Interviewer: The target is a glyoxalase/fosfomycin resistance/dioxygenase domain-containing protein: MLVQPYLFFNGRCAEALQFYREKLGADVLFQKYFREAPPNPERPIKPGTEDKIMHCTFRIGATELMGSDGDCEPGNAMPSGFGLSLTGDDRASAERLFNALSDGGNVLMPWQPTFWTDGFGMVTDRFGILWMVTSPHYAGQTN

The starting design is a 66-residue minibinder: SDEALREMRRMLRRLRDILRRQRAERGEDPDFSERDYFIMSAFMSSMPSSFFSEEEKEEAMREVLS

Modelled complex:
């Protein structure tokens, strides 16, 4: 049994895939534009969305995620009610990933040591995704 | 410990002040939205569960937001 996140980027999915690929080393496993969908008269492609992502899968570290641009409606809210926790392999790599996510994003907690880890930060990336980035917890300190 | 609790409160106050400043920069009401409360709760959930009771976390949140 497996659960995978499905992220909605409301028109920015292709940009997000490129950003995560370049900054986080994400691997894009599959992507399909709306223009590549089989024709369906009951659900015609919305004009101006032909180059938007209908569906994709990508991997960050050991985790596969899915994403799309959804219905691309202007009234769709920013992502809320969830966050992604990113544990780096060590302090230096975790700090690099935090700084990468901060590019064009909004830092909520600057990168700093805490009483449970030697590096922690919180940032909303440029796509509105909340990230909690941490170096490995000190020995015996697990969530 | 009392030191860990003081550190948690200090970090929580920093987060509160950052969120307030950002709301002001966007021209928004200084009162926290549901998203702001969620972000603060996400921080509280990032700590190992063995450090604080739920009562201690709730009291820290109440004190910081009072």
């Amino acid at each position: 049994m497996l659960v995978q996140p499905y992220l909605f980027f409301n028109g920015r999915c292709a940009e997000a895939l490129q950003f995560y690929r370049e900054k986080l080393g994400a691997d894009v496993l599959f992507q399909k534009y709306f223009r590549e969908a089989p024709p369906n008269p009951e659900r015609p492609i919305k004009p101006g969305t032909e180059d938007k992502i209908m569906h994709c899968t990508f991997r960050i570290g050991a985790t596969e995620l899915m994403g799309s641009d959804g219905d691309c409606e202007p009234g769709n809210a920013m992502p809320s009610g969830f966050g992604l926790s990113l544990t780096g392999d060590d302090r230096a790599s975790a700090e690099r990933l935090f700084n990468a996510l901060s590019d064009g994003g909004n830092v909520l907690m600057p990168w700093q040591p805490t009483f449970w880890t030697d590096g922690f930060g919180m940032v909303t990336d440029r796509f509105g995704i909340l990230w909690m980035v941490t170096s490995p917890h000190y020995a015996g300190q697990t969530n | 410990s009392d030191e860990a609790l003081r550190e948690m409160r200090r970090m929580l106050r920093r987060l509160r002040d950052i969120l307030r400043r950002q709301r002001a920069e966007r021209g928004e009401d200084p009162d926290f939205s549901e998203r702001d409360y969620f972000i603060m709760s996400a921080f509280m959930s990032s700590m190992p569960s063995s450090f604080f009771s739920e009562e201690e976390k709730e009291e820290a949140m109440r004190e910081v937001l009072s």

Where do they meet?

Designer: Two binder helices and a loop cover a largely hydrophobic target surface: L108, M109, F120, M122 and L130 on strands, F115 and W116 on a loop. Residues numbered above 66 are the target's, the rest the binder's. Every structure and binding outcome here is computed, not measured. Each mutant is compared with the reference, the best design so far.

Interviewer: Take R35->E + A42->G + S45->E. R35 hydrogen-bonds to the P79 backbone, A42 grazes M122, L130 and M132, and S45 has no steady partner. Which way does binding move?

Designer: Downward, in the prediction, with no reliable placement. Glutamate cannot donate arginine's hydrogen bond, and glycine may loosen the second helix.

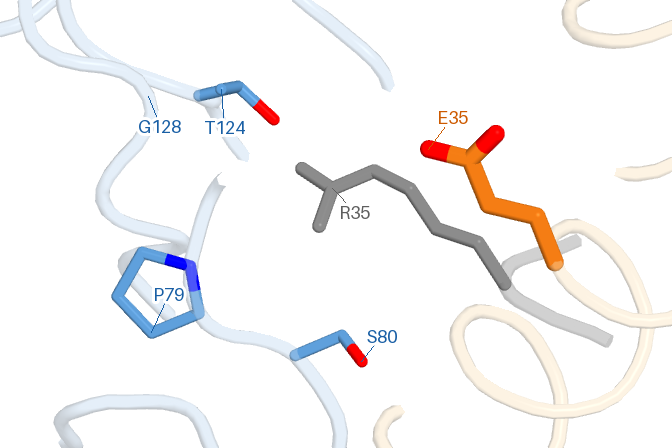
R35->E near target P79 and G128, with the old side chain gray, the new orange and target residues blue. Each close-up shows one of several predicted models, with close polar atoms joined by dashes; the text counts only contacts that most of the models share.

Interviewer: Any benefit from E7->F + S45->Q + P48->Y + S49->R? E7 rests on F115, P48 on W116 and Q141, and S49 brushes T142 and N143.

Designer: None; it's a large predicted liability. The binder's position becomes uncertain. Bulkier residues replacing P48 and S49 may distort its loop.

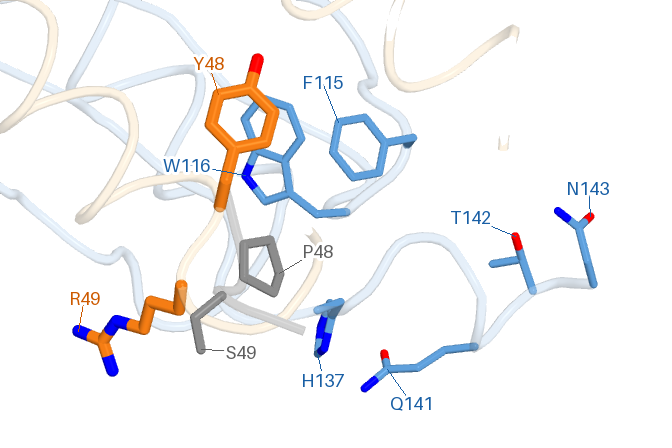
P48->Y + S49->R near target W116, Q141 and T142.

Interviewer: Would E7->L + P48->A + F52->Y tighten or loosen the grip? F52, like E7, touches F115.

Designer: Loosen it greatly, as modelled, leaving no trustworthy pose. Both this mutant and the previous one replace E7 and P48, so either might matter.

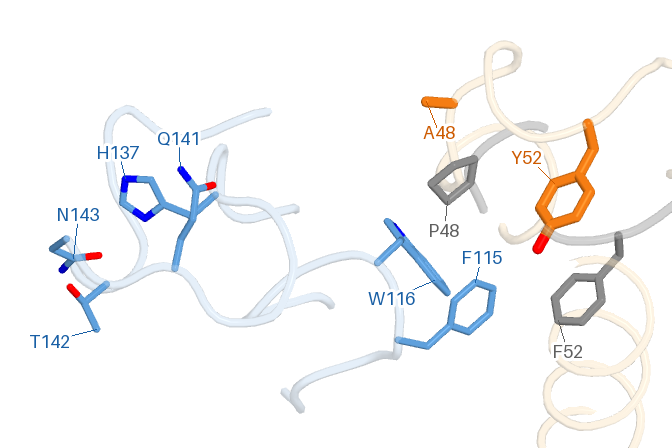
P48->A + F52->Y near target F115 and W116.

Interviewer: Would M11->A + F43->V strengthen the hold? M11 meets M109 and T114; F43 sits among M109, W116, F120 and M122.

Designer: No, the predicted hold is far weaker, with no dependable pose. Shrinking both probably hollows out the hydrophobic center.

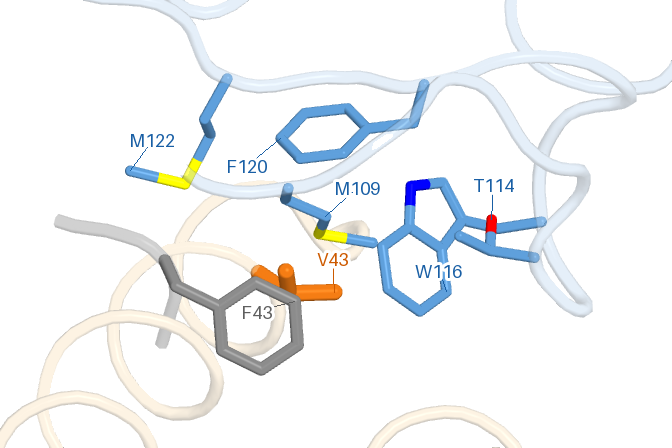
F43->V near target M109, W116, F120 and M122.

Interviewer: Does A4->D + I18->T + S45->A lose affinity? A4 touches F115, and I18 touches L108.

Designer: No, it gains predicted affinity and becomes the reference. D4 and T18 keep those partners, A42 settles against M132, and P48 reaches H137. A45 has no steady contact but may stabilize its helix. No edit can be singled out.

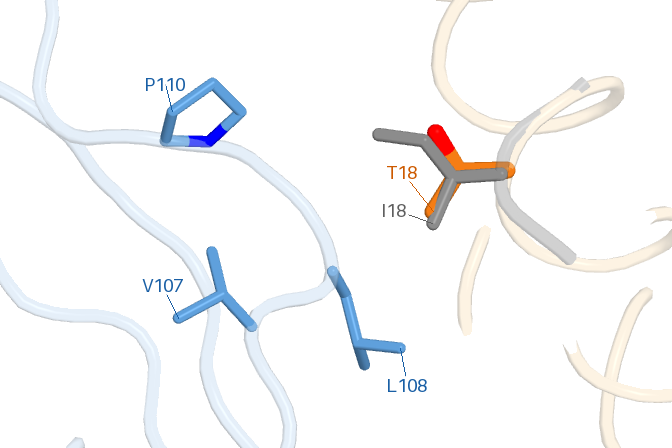
I18->T near target L108.

Interviewer: Is E7->V + F43->Y + S46->A + F52->Y a gain or a loss? S46 lies against F120, alongside F43.

Designer: Seemingly a large loss, with no convincing modelled pose. A tyrosine hydroxyl may suit F43's oily pocket poorly, though E7->V and F52->Y echo earlier losing mutants.

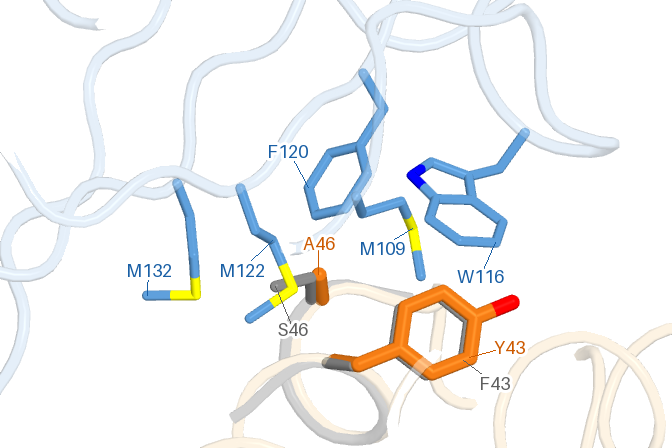
F43->Y + S46->A near target W116, F120 and M122.

Interviewer: Where does D29->G + S46->Q + F52->V + E54->A move binding? S46 touches F120 and F52 touches F115; the others have no steady partners.

Designer: Upward, by prediction, making this the reference. Q46 spans F120 and M132, V52 keeps F115, and S50 hydrogen-bonds to Q141. P48 trades H137 for T142. Glutamine's reach plausibly helps, though it isn't tested alone.

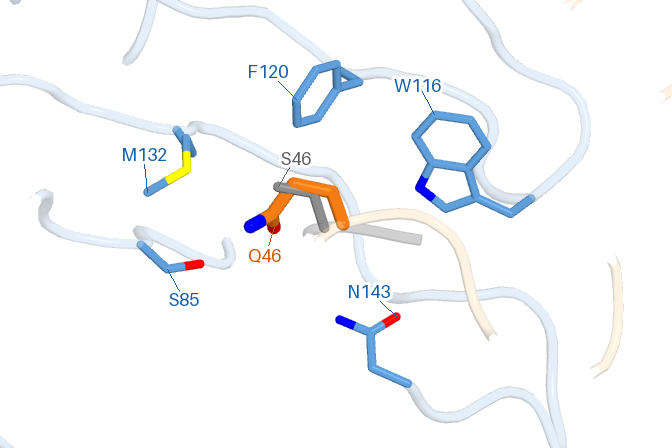
S46->Q near target F120 and M132.

Interviewer: Any benefit from M11->I + Q22->T? M11 now touches M109, T114 and W116; Q22 hydrogen-bonds to N106 and the V107 backbone.

Designer: None, a severe computed liability. I11 keeps only M109, T22 only N106, and M8 leaves F115. These shorter, branched side chains probably lack the reach.

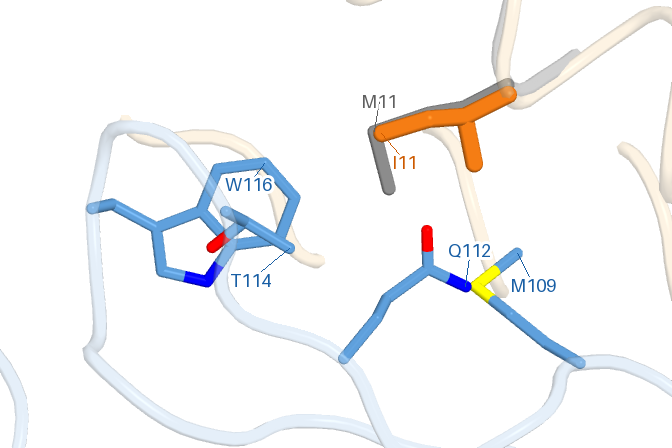
M11->I near target M109, T114 and W116.

Interviewer: Does A42->L + Q46->L + F51->E tighten things? A42 skims L130 and M132, Q46 covers F120 and M132, and F51 touches F115, W116 and Q141.

Designer: It's predicted to loosen them greatly. Both leucines meet M132, but E51 keeps only F115, and the S50 hydrogen bond disappears. A charge beside those aromatic rings may be costly.

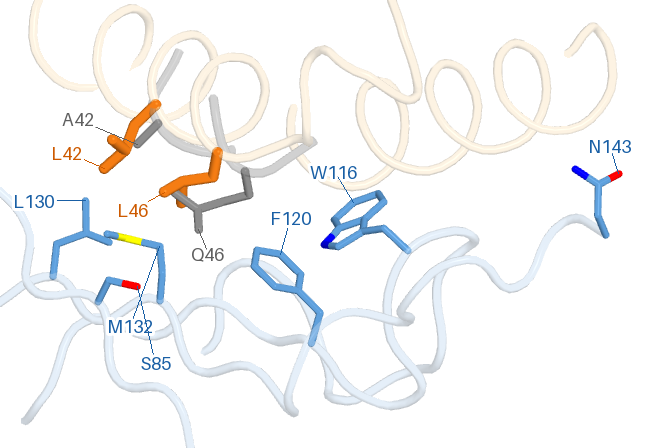
A42->L + Q46->L near target F120 and M132.

Interviewer: Would A42->I + A45->M + F51->L strengthen the grip? Positions 42 and 51 start as before, and A45 just brushes N143.

Designer: No, the modelled grip weakens. I42 meets M132, M45 still only brushes N143, and L51 keeps phenylalanine's partners, while S50 loses Q141. Extra bulk on the second helix may disturb the fit.

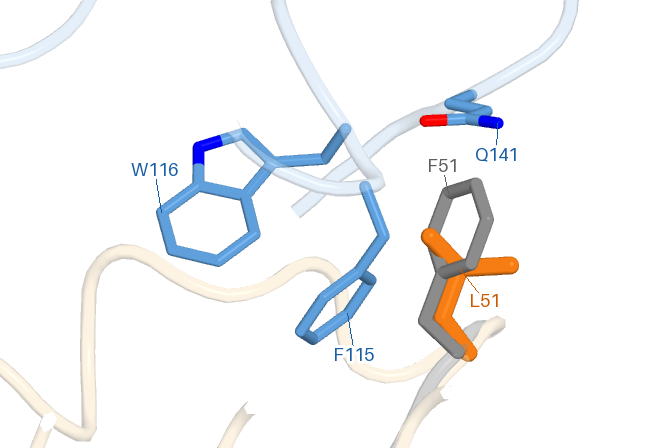
F51->L near target F115, W116 and Q141.

Interviewer: Does M8->K + L15->T + L19->N lose affinity? M8 touches F115, L15 lies on L108 and M109, and L19 grazes L108.

Designer: Yes, much predicted affinity is lost, and the pose is unresolved. Polar replacements likely spoil the first helix's hydrophobic face.

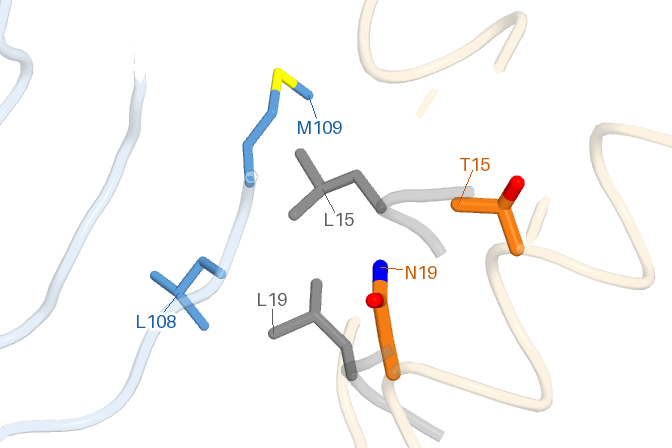
L15->T + L19->N, laid onto the reference's pose, near target L108 and M109.

Interviewer: Gain or loss for D4->H + R14->K + F51->Y? D4 touches F115, R14 skims P110 and Q112, and F51 adjoins F115, W116 and Q141.

Designer: A predicted wash, so the reference stays. H4 keeps F115, Y51 keeps F115 and W116, and K14 has no steady partner. The aromatic patch stays covered, which may be enough.

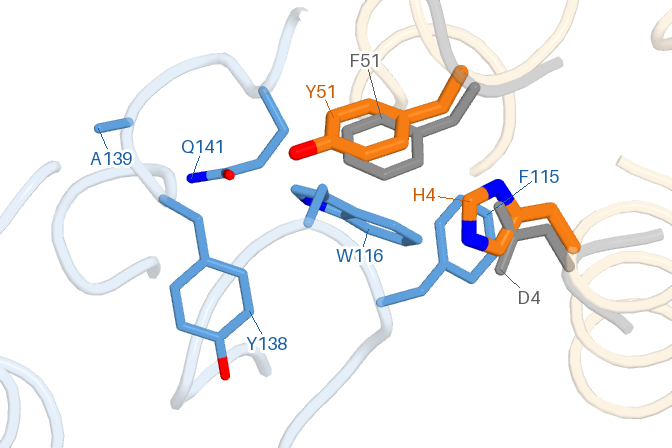
D4->H + F51->Y near target F115 and W116.

Interviewer: Which way for I39->A + A42->G? I39 presses on L108, while A42 skims L130 and M132.

Designer: Downward, as computed. A39 and G42 hardly reach the target. L15 picks up M122 and L19 meets L108, apparently without replacing the lost packing.

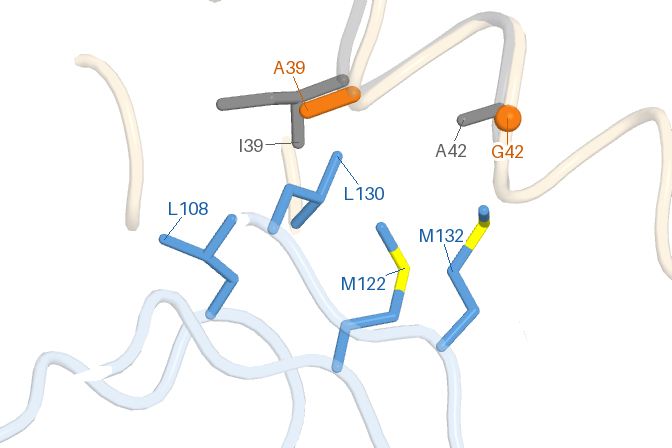
I39->A + A42->G near target L108 and M132.

Interviewer: Any benefit from Q22->L + F51->L? Q22 bonds to N106 and V107; F51 touches F115, W116 and Q141.

Designer: Yes, a predicted benefit, and a new reference. L22 packs against N106 without hydrogen bonds, and L51 keeps F115 and W116. M11 gains F115, R14 gains P110 and R35 gains M78, though some other contacts lapse. Packing may substitute for glutamine's bonds. F51->L also appeared in a losing mutant, so its share is unclear.

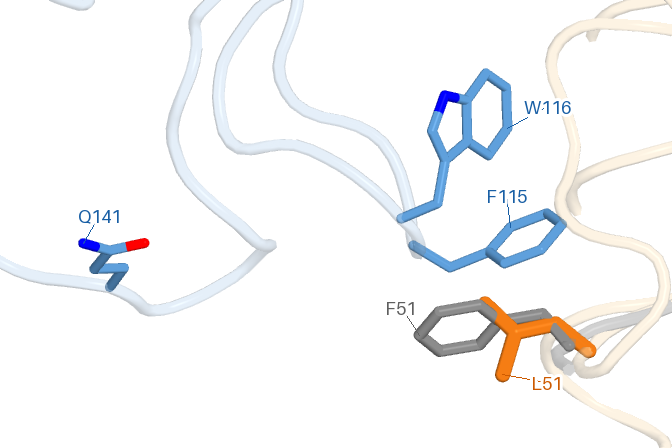
F51->L near target F115 and W116.

Interviewer: Tighter or looser with D4->L + L22->M? D4 touches F115, and L22 touches N106.

Designer: Looser, the model says. Both keep their partners and M22 adds L108, but M8, R14 and R35 lose packing. The binder may shift slightly.

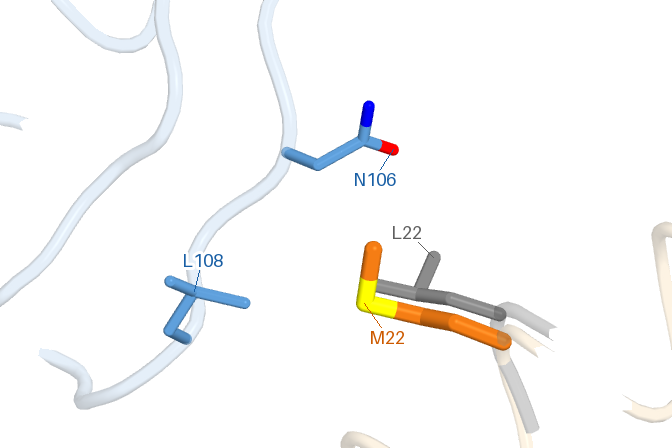
L22->M near target N106 and L108.

Interviewer: Would D2->P + R14->E + M40->L strengthen binding? Only R14 has a steady partner, P110.

Designer: No, predicted binding stays roughly level, and the reference stands. E14 keeps P110, and both it and R10 hydrogen-bond to Q112. But M11 loses M109, while F43 and Q46 lose W116, perhaps cancelling the gain.

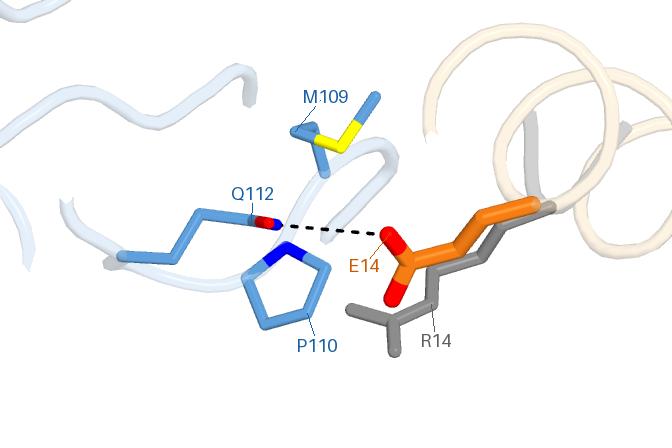
R14->E near target P110 and Q112.

Interviewer: Does D2->P + S33->G lose affinity? Neither position steadily touches the target.

Designer: Yes, predicted affinity falls. Q46 loses W116, but the contacts don't really explain the result.

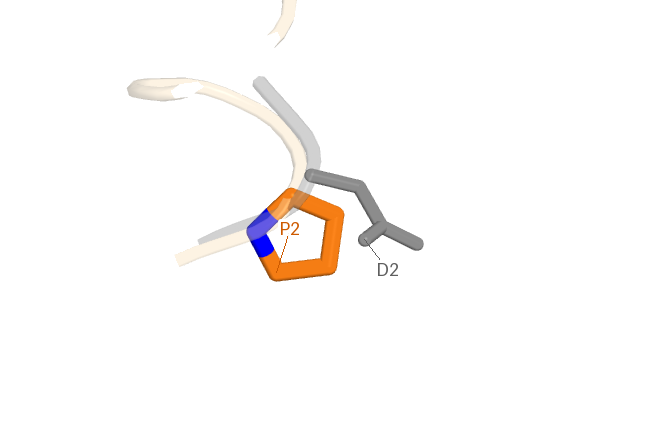
D2->P, with no target residue close enough to draw.

Interviewer: Gain or loss for M8->D + L22->T? M8 rests on F115, and L22 on N106.

Designer: Seemingly a heavy loss in predicted binding. D8 scarcely reaches F115, and M11, R35 and Q46 each lose a partner. T22 hydrogen-bonds to N106, which apparently cannot offset the lost packing.

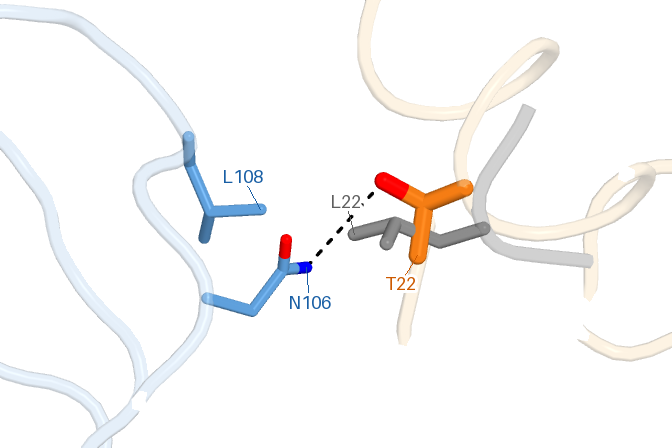
L22->T near target N106 and L108.

Interviewer: Which design is best overall?

Designer: The one carrying A4->D + I18->T + Q22->L + D29->G + S45->A + S46->Q + F51->L + F52->V + E54->A, predicted to bind far better than the start: SDEDLREMRRMLRRLRDTLRRLRAERGEGPDFSERDYFIMSAFMAQMPSSLVSAEEKEEAMREVLS

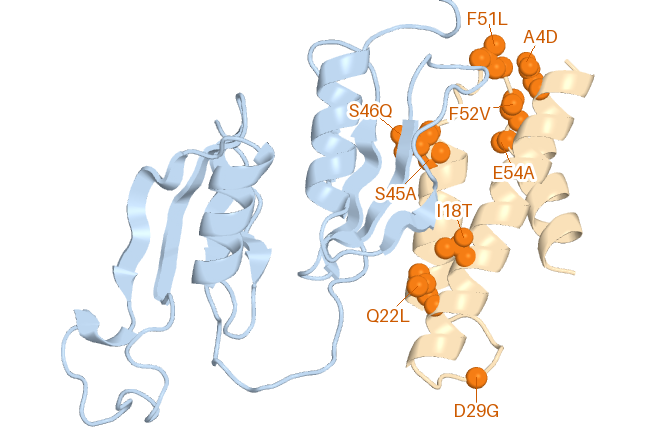
The final complex, target pale blue and binder pale orange, with changed side chains as orange spheres.

Interviewer: What does this target want from a binder?

Designer: The predictions favor broad hydrophobic coverage, though the grouped edits leave individual roles inferred. F43 fills the patch of M109, W116, F120 and M122, with methionine at 11 nearby. L15 and I39 cover L108, and F38 lies against F82 and L130. Around F115 and W116, the favored residues are M8, M47, P48 and uncharged, hydrophobic side chains at 51 and 52. At the edges, they are leucine at 22, glutamine at 46 and arginine at 35 for its backbone hydrogen bonds. Alanine at 42 and glutamate at 7 are safest kept, since every mutant replacing either fares worse.

The predictions argue against shrinking the central side chains, charges at 8 or 51, polar residues at 15 and 19, and threonine at 22. An added hydrogen bond seems a poor trade for lost packing.